# Designing a minibinder for a G/U mismatch-specific DNA glycosylase

The target is a G/U mismatch-specific DNA glycosylase, a repair enzyme that removes mispaired uracil from DNA. The binding site is a patch of loops, short strands and helices with both charged and nonpolar side chains.

Target sequence: MDQQTEITEQPSGLAEILAPGLSVVFCGLNPALTAHRDGHNFSNRSNRFWRVLHLAGFTPRLLRAEEEREMLDFGLGLTSAVSHPTKSANELTKQDYITAAPVLEEKIRRLAPGNLAFLGKAAYAAISLRPQIEWGRQPDAFAGADVWVLPNPSGLNRAFDLARLTEHYREMKLAVDGSTVADG

Starting binder, 93 residues: MDQEEFDERIMEVVDEFVDKYYEGMDAEIIEVGMSYYDLDYVDEEGELRRQLVPRISVLVEYKNEKGEIKEQLVILYMDPETIELLSFDIIND

Co-folded model of the target and the binder:
């Protein structure tokens, strides 16, 4: 029995939430490895992801973390820019994130979502090589998907209170629905 | 420790790190995210164990010695019980 391989190379926990043809796939910087106890994305103490999805209109009700797969019923998915933690915490570099981009690109091309929404500038910076990134819709597609950069939903992100966070997510939601984009 | 206290302690460590590491560079925290990372280690009994540690991503805007505005991603790893900085990575170009 090869227990070392099982322990050292297999992150415990979180499945990506993906299917072909989704309206929006949300993409974080790294896998959400809250895995051992909760087994669900964004289940930790201060994360505002589920709340902001509801307030912005992506989901018809507030989803609990254990209901995360219901995102698919609403045309929504979740992945990360770095899909495999192959190094210790002290060894990651920008090059490691750059080498992860082809993996994300193939995934997005295969699944063909309409939109790819990065959860924070850091997540998009990891794969885009851009020195300056603005919030909102990006000029370039990624593997055929329209790209958005939204503020990181972590409760630790003091730059955005819930209202400002919701405004950015709602702007995307309205654009995706084909509604007229409101000024402001 | 409740959620607000936990969050405050994390951000104290983040603020302290940024103040120290970017001293004199007009640094501003642009974005903070949180996740967990599985650290593998061998315990005192020789058993392979896995510990979840808070993993804090911090996007910092600063001014280098030439006066140029730069952005840098920093990853901080903290003890899950004491909320002390264990290690960090500066994500370089």
């Amino acid at each position: 029995m090869d227990q070392q391989t099982e322990i050292t190379e297999q992150p415990s926990g979180l499945a990506e939430i993906l299917a072909p043809g989704l309206s929006v796939v949300f993409c974080g910087l790294n896998p959400a490895l809250t895995a051992h106890r909760d087994g669900h994305n964004f289940s930790n103490r201060s994360n505002r992801f589920w709340r902001v999805l509801h307030l912005a209109g992506f989901t018809p009700r507030l989803l609990r973390a254990e209901e995360e797969r219901e995102m698919l019923d609403f045309g929504l998915g979740l992945t990360s820019a770095v899909s495999h933690p192959t190094k210790s915490a002290n060894e990651l570099t920008k090059q490691d994130y750059i080498t992860a981009a082809p993996v994300l690109e193939e995934k997005i091309r295969r699944l063909a979502p309409g939109n790819l929404a990065f959860l924070g500038k850091a997540a998009y910076a990891a794969i885009s090589l851009r020195p300056q990134i603005e919030w909102g819709r990006q000029p370039d597609a990624f593997a055929g998907a329209d790209v958005w950069v939204l503020p990181n939903p972590s409760g630790l992100n003091r730059a955005f209170d819930l209202a400002r966070l919701t405004e950015h997510y709602r702007e995307m939601k309205l654009a995706v629905d084909g509604s007229t984009v409101a000024d402001g | 420790m409740d959620q607000e206290e936990f969050d405050e302690r994390i951000m104290e460590v983040v603020d302290e790190f940024v103040d120290k590491y970017y001293e004199g560079m007009d640094a501003e925290i642009i974005e903070v995210g949180m996740s967990y990372y599985d650290l593998d280690y061998v315990d005192e009994e020789g058993e392979l164990r896995r510990q979840l540690v808070p993993r804090i991503s911090v996007l910092v805007e600063y001014k280098n010695e030439k006066g140029e505005i730069k952005e840098q991603l920093v990853i901080l790893y903290m003890d899950p019980e004491t909320i002390e900085l264990l290690s960090f990575d500066i994500i370089n170009d």

All structures here are predicted, and each outcome is a score computed from them rather than a measurement. Every round makes substitutions in the working design, the best binder so far, and is judged against it.

## Round 1. How does E31K+R55K+Y77W fare?

It is far inferior by the score, and no reliable pose emerges. Originally, binder E31 hydrogen-bonds to the backbone of target K121 and A122, binder R55 bonds to target N30 and Y97, and binder Y77 only grazes target A89. Lysine cannot accept hydrogen bonds as glutamate does, a plausible cause, though three substitutions share the result.

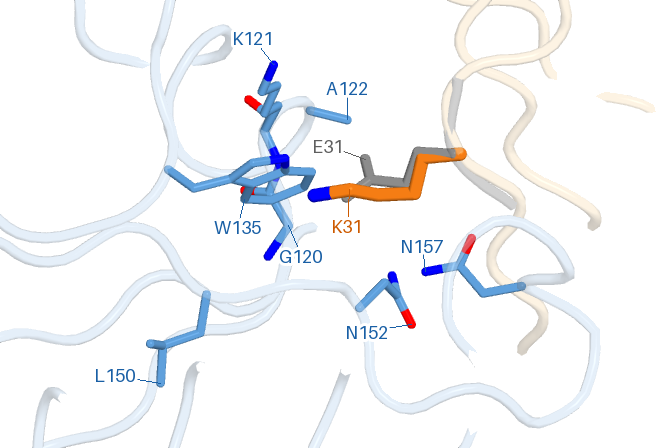
E31K, laid onto the earlier pose near target G120, K121 and A122, with the old side chain gray, the new one orange and target residues blue. Throughout, dashed lines are the polar contacts of just the one model drawn; the text counts only contacts that most of the models share.

## Round 2. What does Q3E+D89F do?

The pair is superior by the score and becomes the working design. In the binder's helix, Q3 scarcely reaches target S46, whereas E3 forms a salt bridge with target R45. On the fourth strand, F89 rests against target L92, which D89 only brushed. Pairing charges and matching nonpolar surfaces could both help.

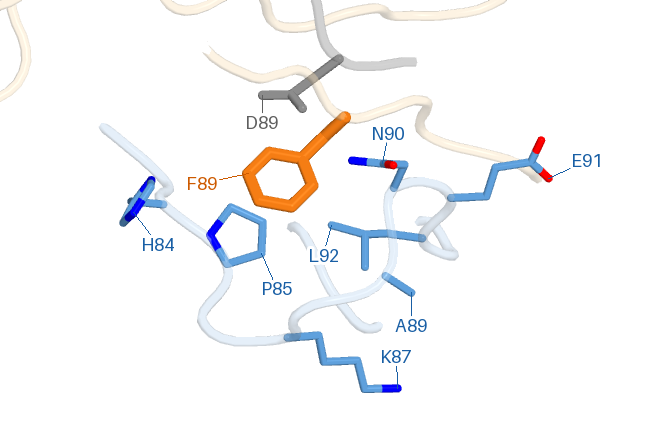
D89F beside target A89, N90 and L92.

## Round 3. What comes of Y37M+L52Y?

This variant is superior by the score and is carried forward. Binder Y37 by now has no stable contact, while M37 lies against target E9. Binder Y52 trades leucine's contact with target H36 for A35, R37 and a hydrogen bond to the T34 backbone. The pose shifts, and binder D38 pairs its backbone with target Q10, so the gain may come from reseating the first strand.

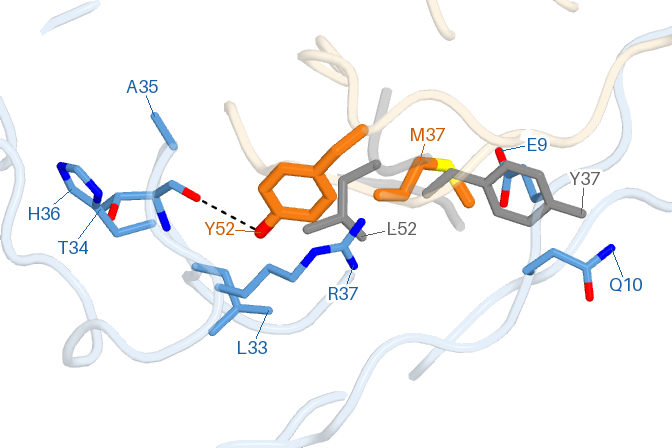
Y37M+L52Y with target E9, T34, A35 and R37.

## Round 4. How about E31L+L59H?

By the score it is far inferior, with no trustworthy pose. Leucine cannot make binder E31's hydrogen bonds to the target backbone, and histidine puts a polar ring where binder L59 leaned on target K121. Both substitutions alter the same patch, so either could be responsible.

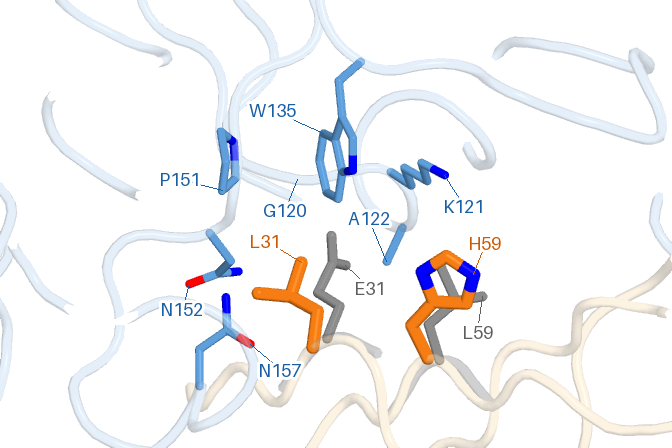
E31L+L59H, laid onto the earlier pose near target G120, K121 and A122.

## Round 5. Where does M34D+L48K+P54A lead?

It leads to a new working design, superior by the score. Binder D34 keeps methionine's contact with target L156 and adds hydrogen bonds to target N44 and S154, polar partners well suited to a carboxylate. Binder positions 48 and 54 have no lasting contact before or after. D34 is thus the likeliest contributor, although it is not tested alone.

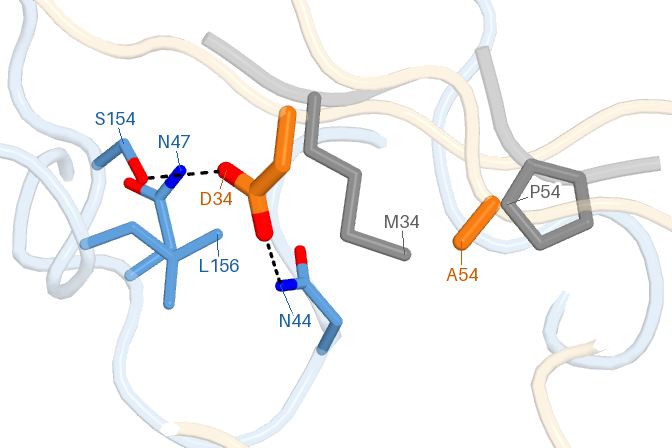
M34D+P54A, with target N44, S154 and L156.

## Round 6. Does E47K+I69L matter?

The score is about level, and the working design stays. These binder positions, on the second and third strands, make no consistent target contact with either old or new side chains. That probably explains why even a charge reversal passes unnoticed.

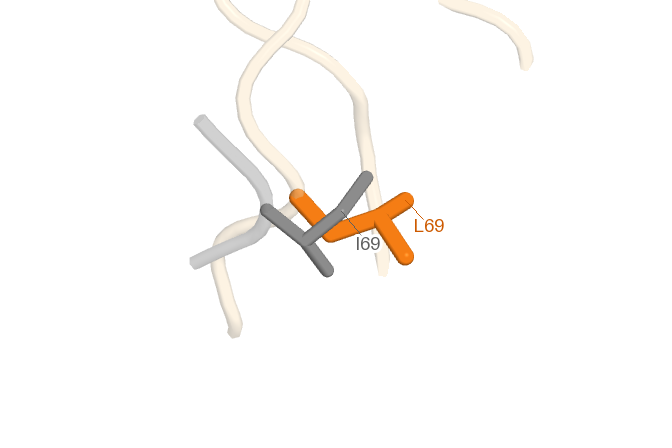
I69L, with no target residue close enough to draw.

## Round 7. What follows from Y36G+D38N?

The result is far inferior by the score. Binder Y36 lies against target T34 and A35, but glycine merely skims target P31 and L33. Binder N38 touches target H36 instead of pairing with Q10, and the pose moves. Removing the ring and making the strand more flexible may unseat this edge.

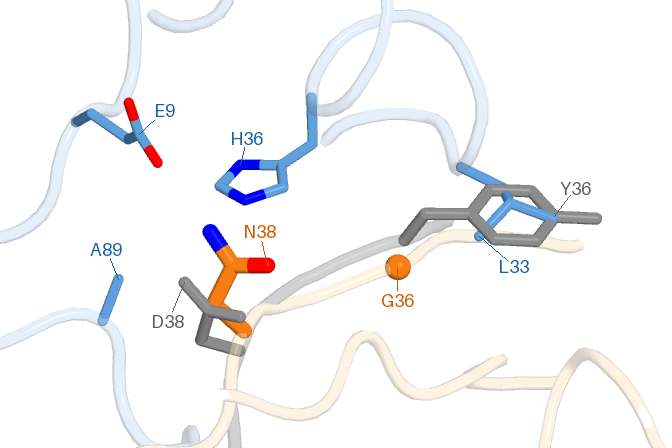
D38N+Y36G near target E9, L33 and H36, with the old binder laid onto the new pose.

## Round 8. How does R55T+I90L compare?

It is roughly equal by the score and is not adopted. Binder T55 still touches target N30 but loses arginine's salt bridge to E9 and hydrogen bond to Y97. Binder L90 loses the backbone pairing with target N90 and L92. The pose shifts, and new contacts with target P31 and S88 may compensate.

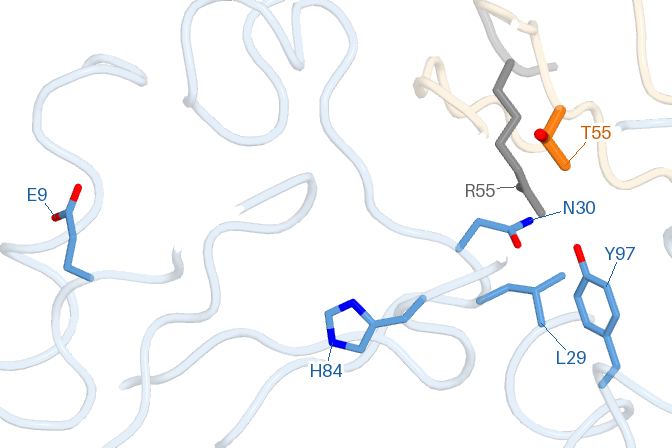
R55T among target E9, N30 and Y97.

## Round 9. What is the effect of D38W+D40N?

The score hardly moves, so the working design stands. Binder W38 and N40 preserve the backbone hydrogen bonds to target Q10 and T8, respectively, though position 40 loses its contacts with Q10. Pairing through the backbone would explain why such different side chains fit.

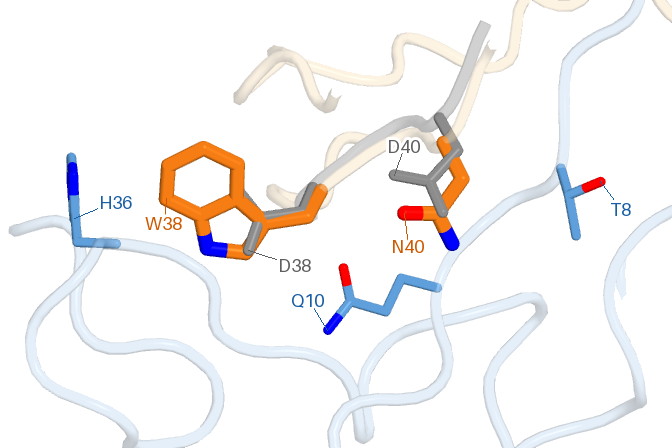
D38W+D40N alongside target T8, Q10 and H36.

## Round 10. How does V32F+R55K turn out?

It proves far inferior by the score. Binder F32 retains valine's contacts with target L156 and N157. Binder K55 keeps the salt bridge to target E9 but loses N30 and Y97. Since round 8 tolerates losing the Y97 bond, the contacts do not fully explain the drop; phenylalanine's bulk may contribute.

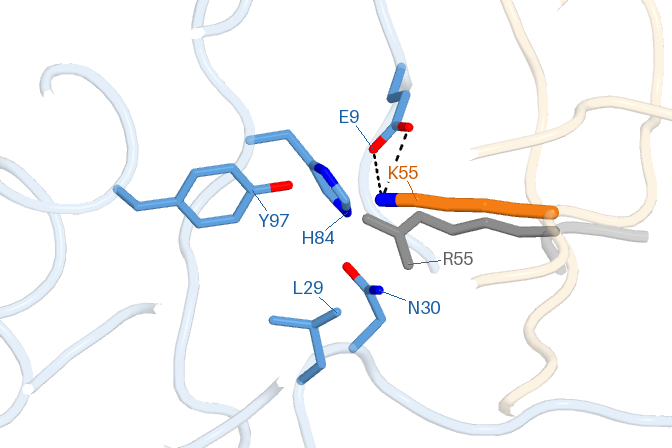
R55K among target E9, N30 and Y97.

## Round 11. What happens with E31G+D34E+Y77F?

The score marks it as far inferior. Binder G31 gives up all of glutamate's contacts. The longer binder E34 bonds to target N44 and S46 rather than N44 and S154. Binder F77 lacks the hydroxyl that bonded to target E9 and loses touch with I7 too. The pose shifts, probably because several anchors are disturbed together.

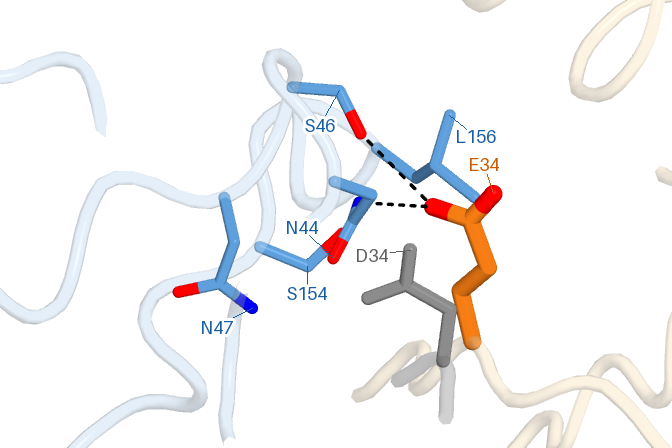
D34E near target N44, S46, S154 and L156.

## Round 12. And E31P+S35L?

This pair is far inferior by the score, and its placement is uncertain. Proline removes binder E31's carboxylate and may distort the strand. Leucine removes the hydroxyl through which binder S35 can bond to target N30. Either loss could matter.

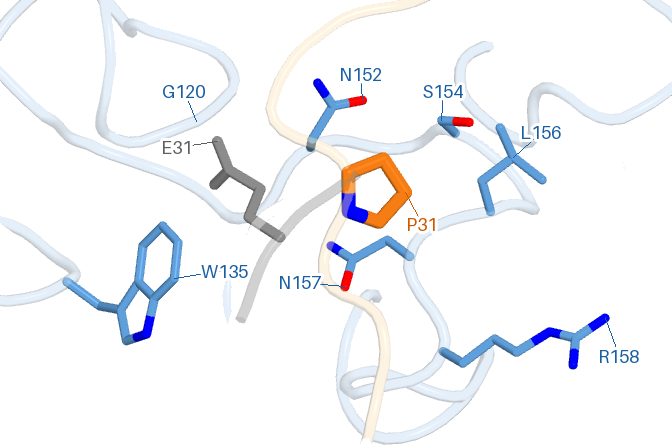
E31P near target G120, N152 and L156.

## Round 13. What does V32T+L39H bring?

It brings a design that is inferior by the score. Binder T32 still touches target L156 but loses the backbone hydrogen bond with N157. Binder H39 leaves target I7 and E9, and neighboring D38 unpairs from target Q10. Both positions seem to prefer their nonpolar side chains.

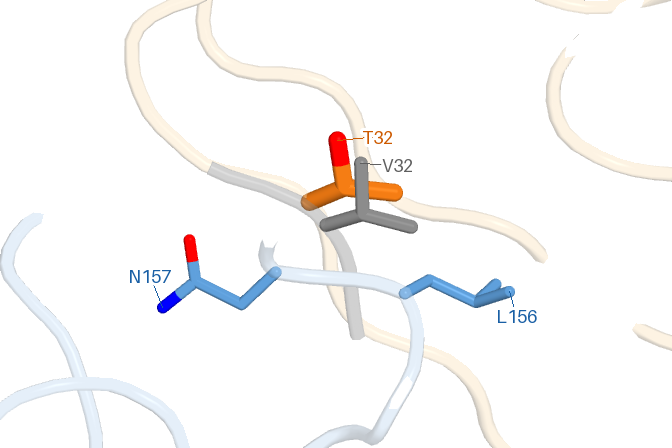
V32T beside target L156 and N157.

## Round 14. How does D38L+I75N do?

By the score it is inferior. Binder L38 keeps its pairing with target Q10, and binder position 75 only grazes the target either way. Elsewhere, hydrogen bonds from binder Y21 to target E91 and binder R55 to target Y97 disappear. Direct contacts explain little; a polar N75 may disturb the binder's own packing.

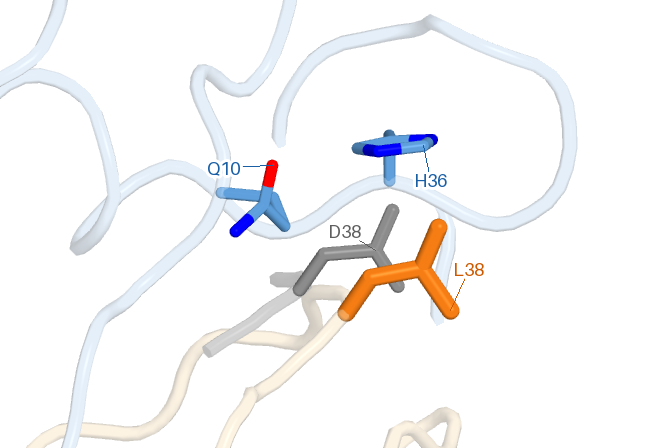
D38L beside target Q10 and H36.

## Round 15. What results from G33S+Y36H?

The variant is inferior by the score. Binder S33 presses on target N152, which glycine hardly reached. Histidine at binder position 36 pairs its backbone with target L33 but gives up tyrosine's packing on T34 and A35. As in round 7, losing that packing may be the cost.

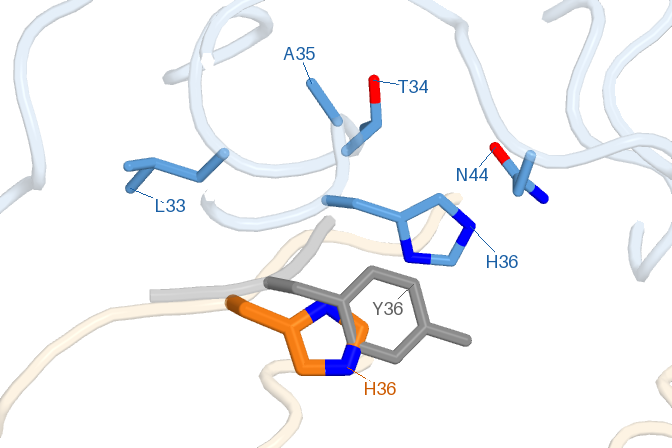
Y36H near target L33, T34 and A35.

## The final design

The best design comes from round 5 and carries Q3E+M34D+Y37M+L48K+L52Y+P54A+D89F. It is far superior to the start by the score, with a confidently predicted interface.

Final sequence: MDEEEFDERIMEVVDEFVDKYYEGMDAEIIEVGDSYMDLDYVDEEGEKRRQYVARISVLVEYKNEKGEIKEQLVILYMDPETIELLSFFIIND

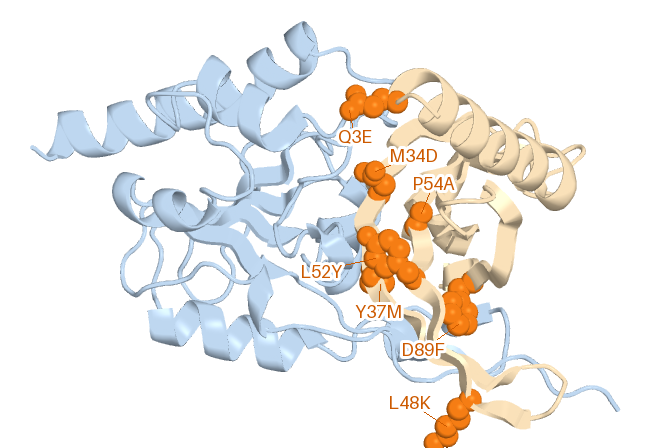
The whole final complex, with the target pale blue, the binder pale orange and side chains that differ from the start as orange spheres.

## What this target wants from a binder

The predictions favor a first strand with acidic anchors: binder E31 against the backbone of target K121 and A122, and the short D34 between target N44 and S154. Every variant replacing E31 is far inferior, although each also carries other substitutions. Around target L156, the models favor nonpolar binder I10, M11 and a compact V32, while binder D15 pairs with target R158.

Further along, the predictions favor aromatic Y36 on target T34 and A35, nonpolar M37 and L39, and backbone pairing from binder positions 38, 40 and 42 to target Q10, T8 and E6. Side chains at 38 and 40 appear to have some freedom. Binder R55 and Y77 bond to target E9, though R55 can be replaced in a shifted pose. On the fourth strand, nonpolar F89 and I91 cover target L92, and acidic D93 meets target K94.

The predictions argue against removing the carboxylate at binder position 31 or the tyrosine at 36. More tentatively, they disfavor bulk at 32, lysine at 55 and polar side chains at 32, 39 and 75.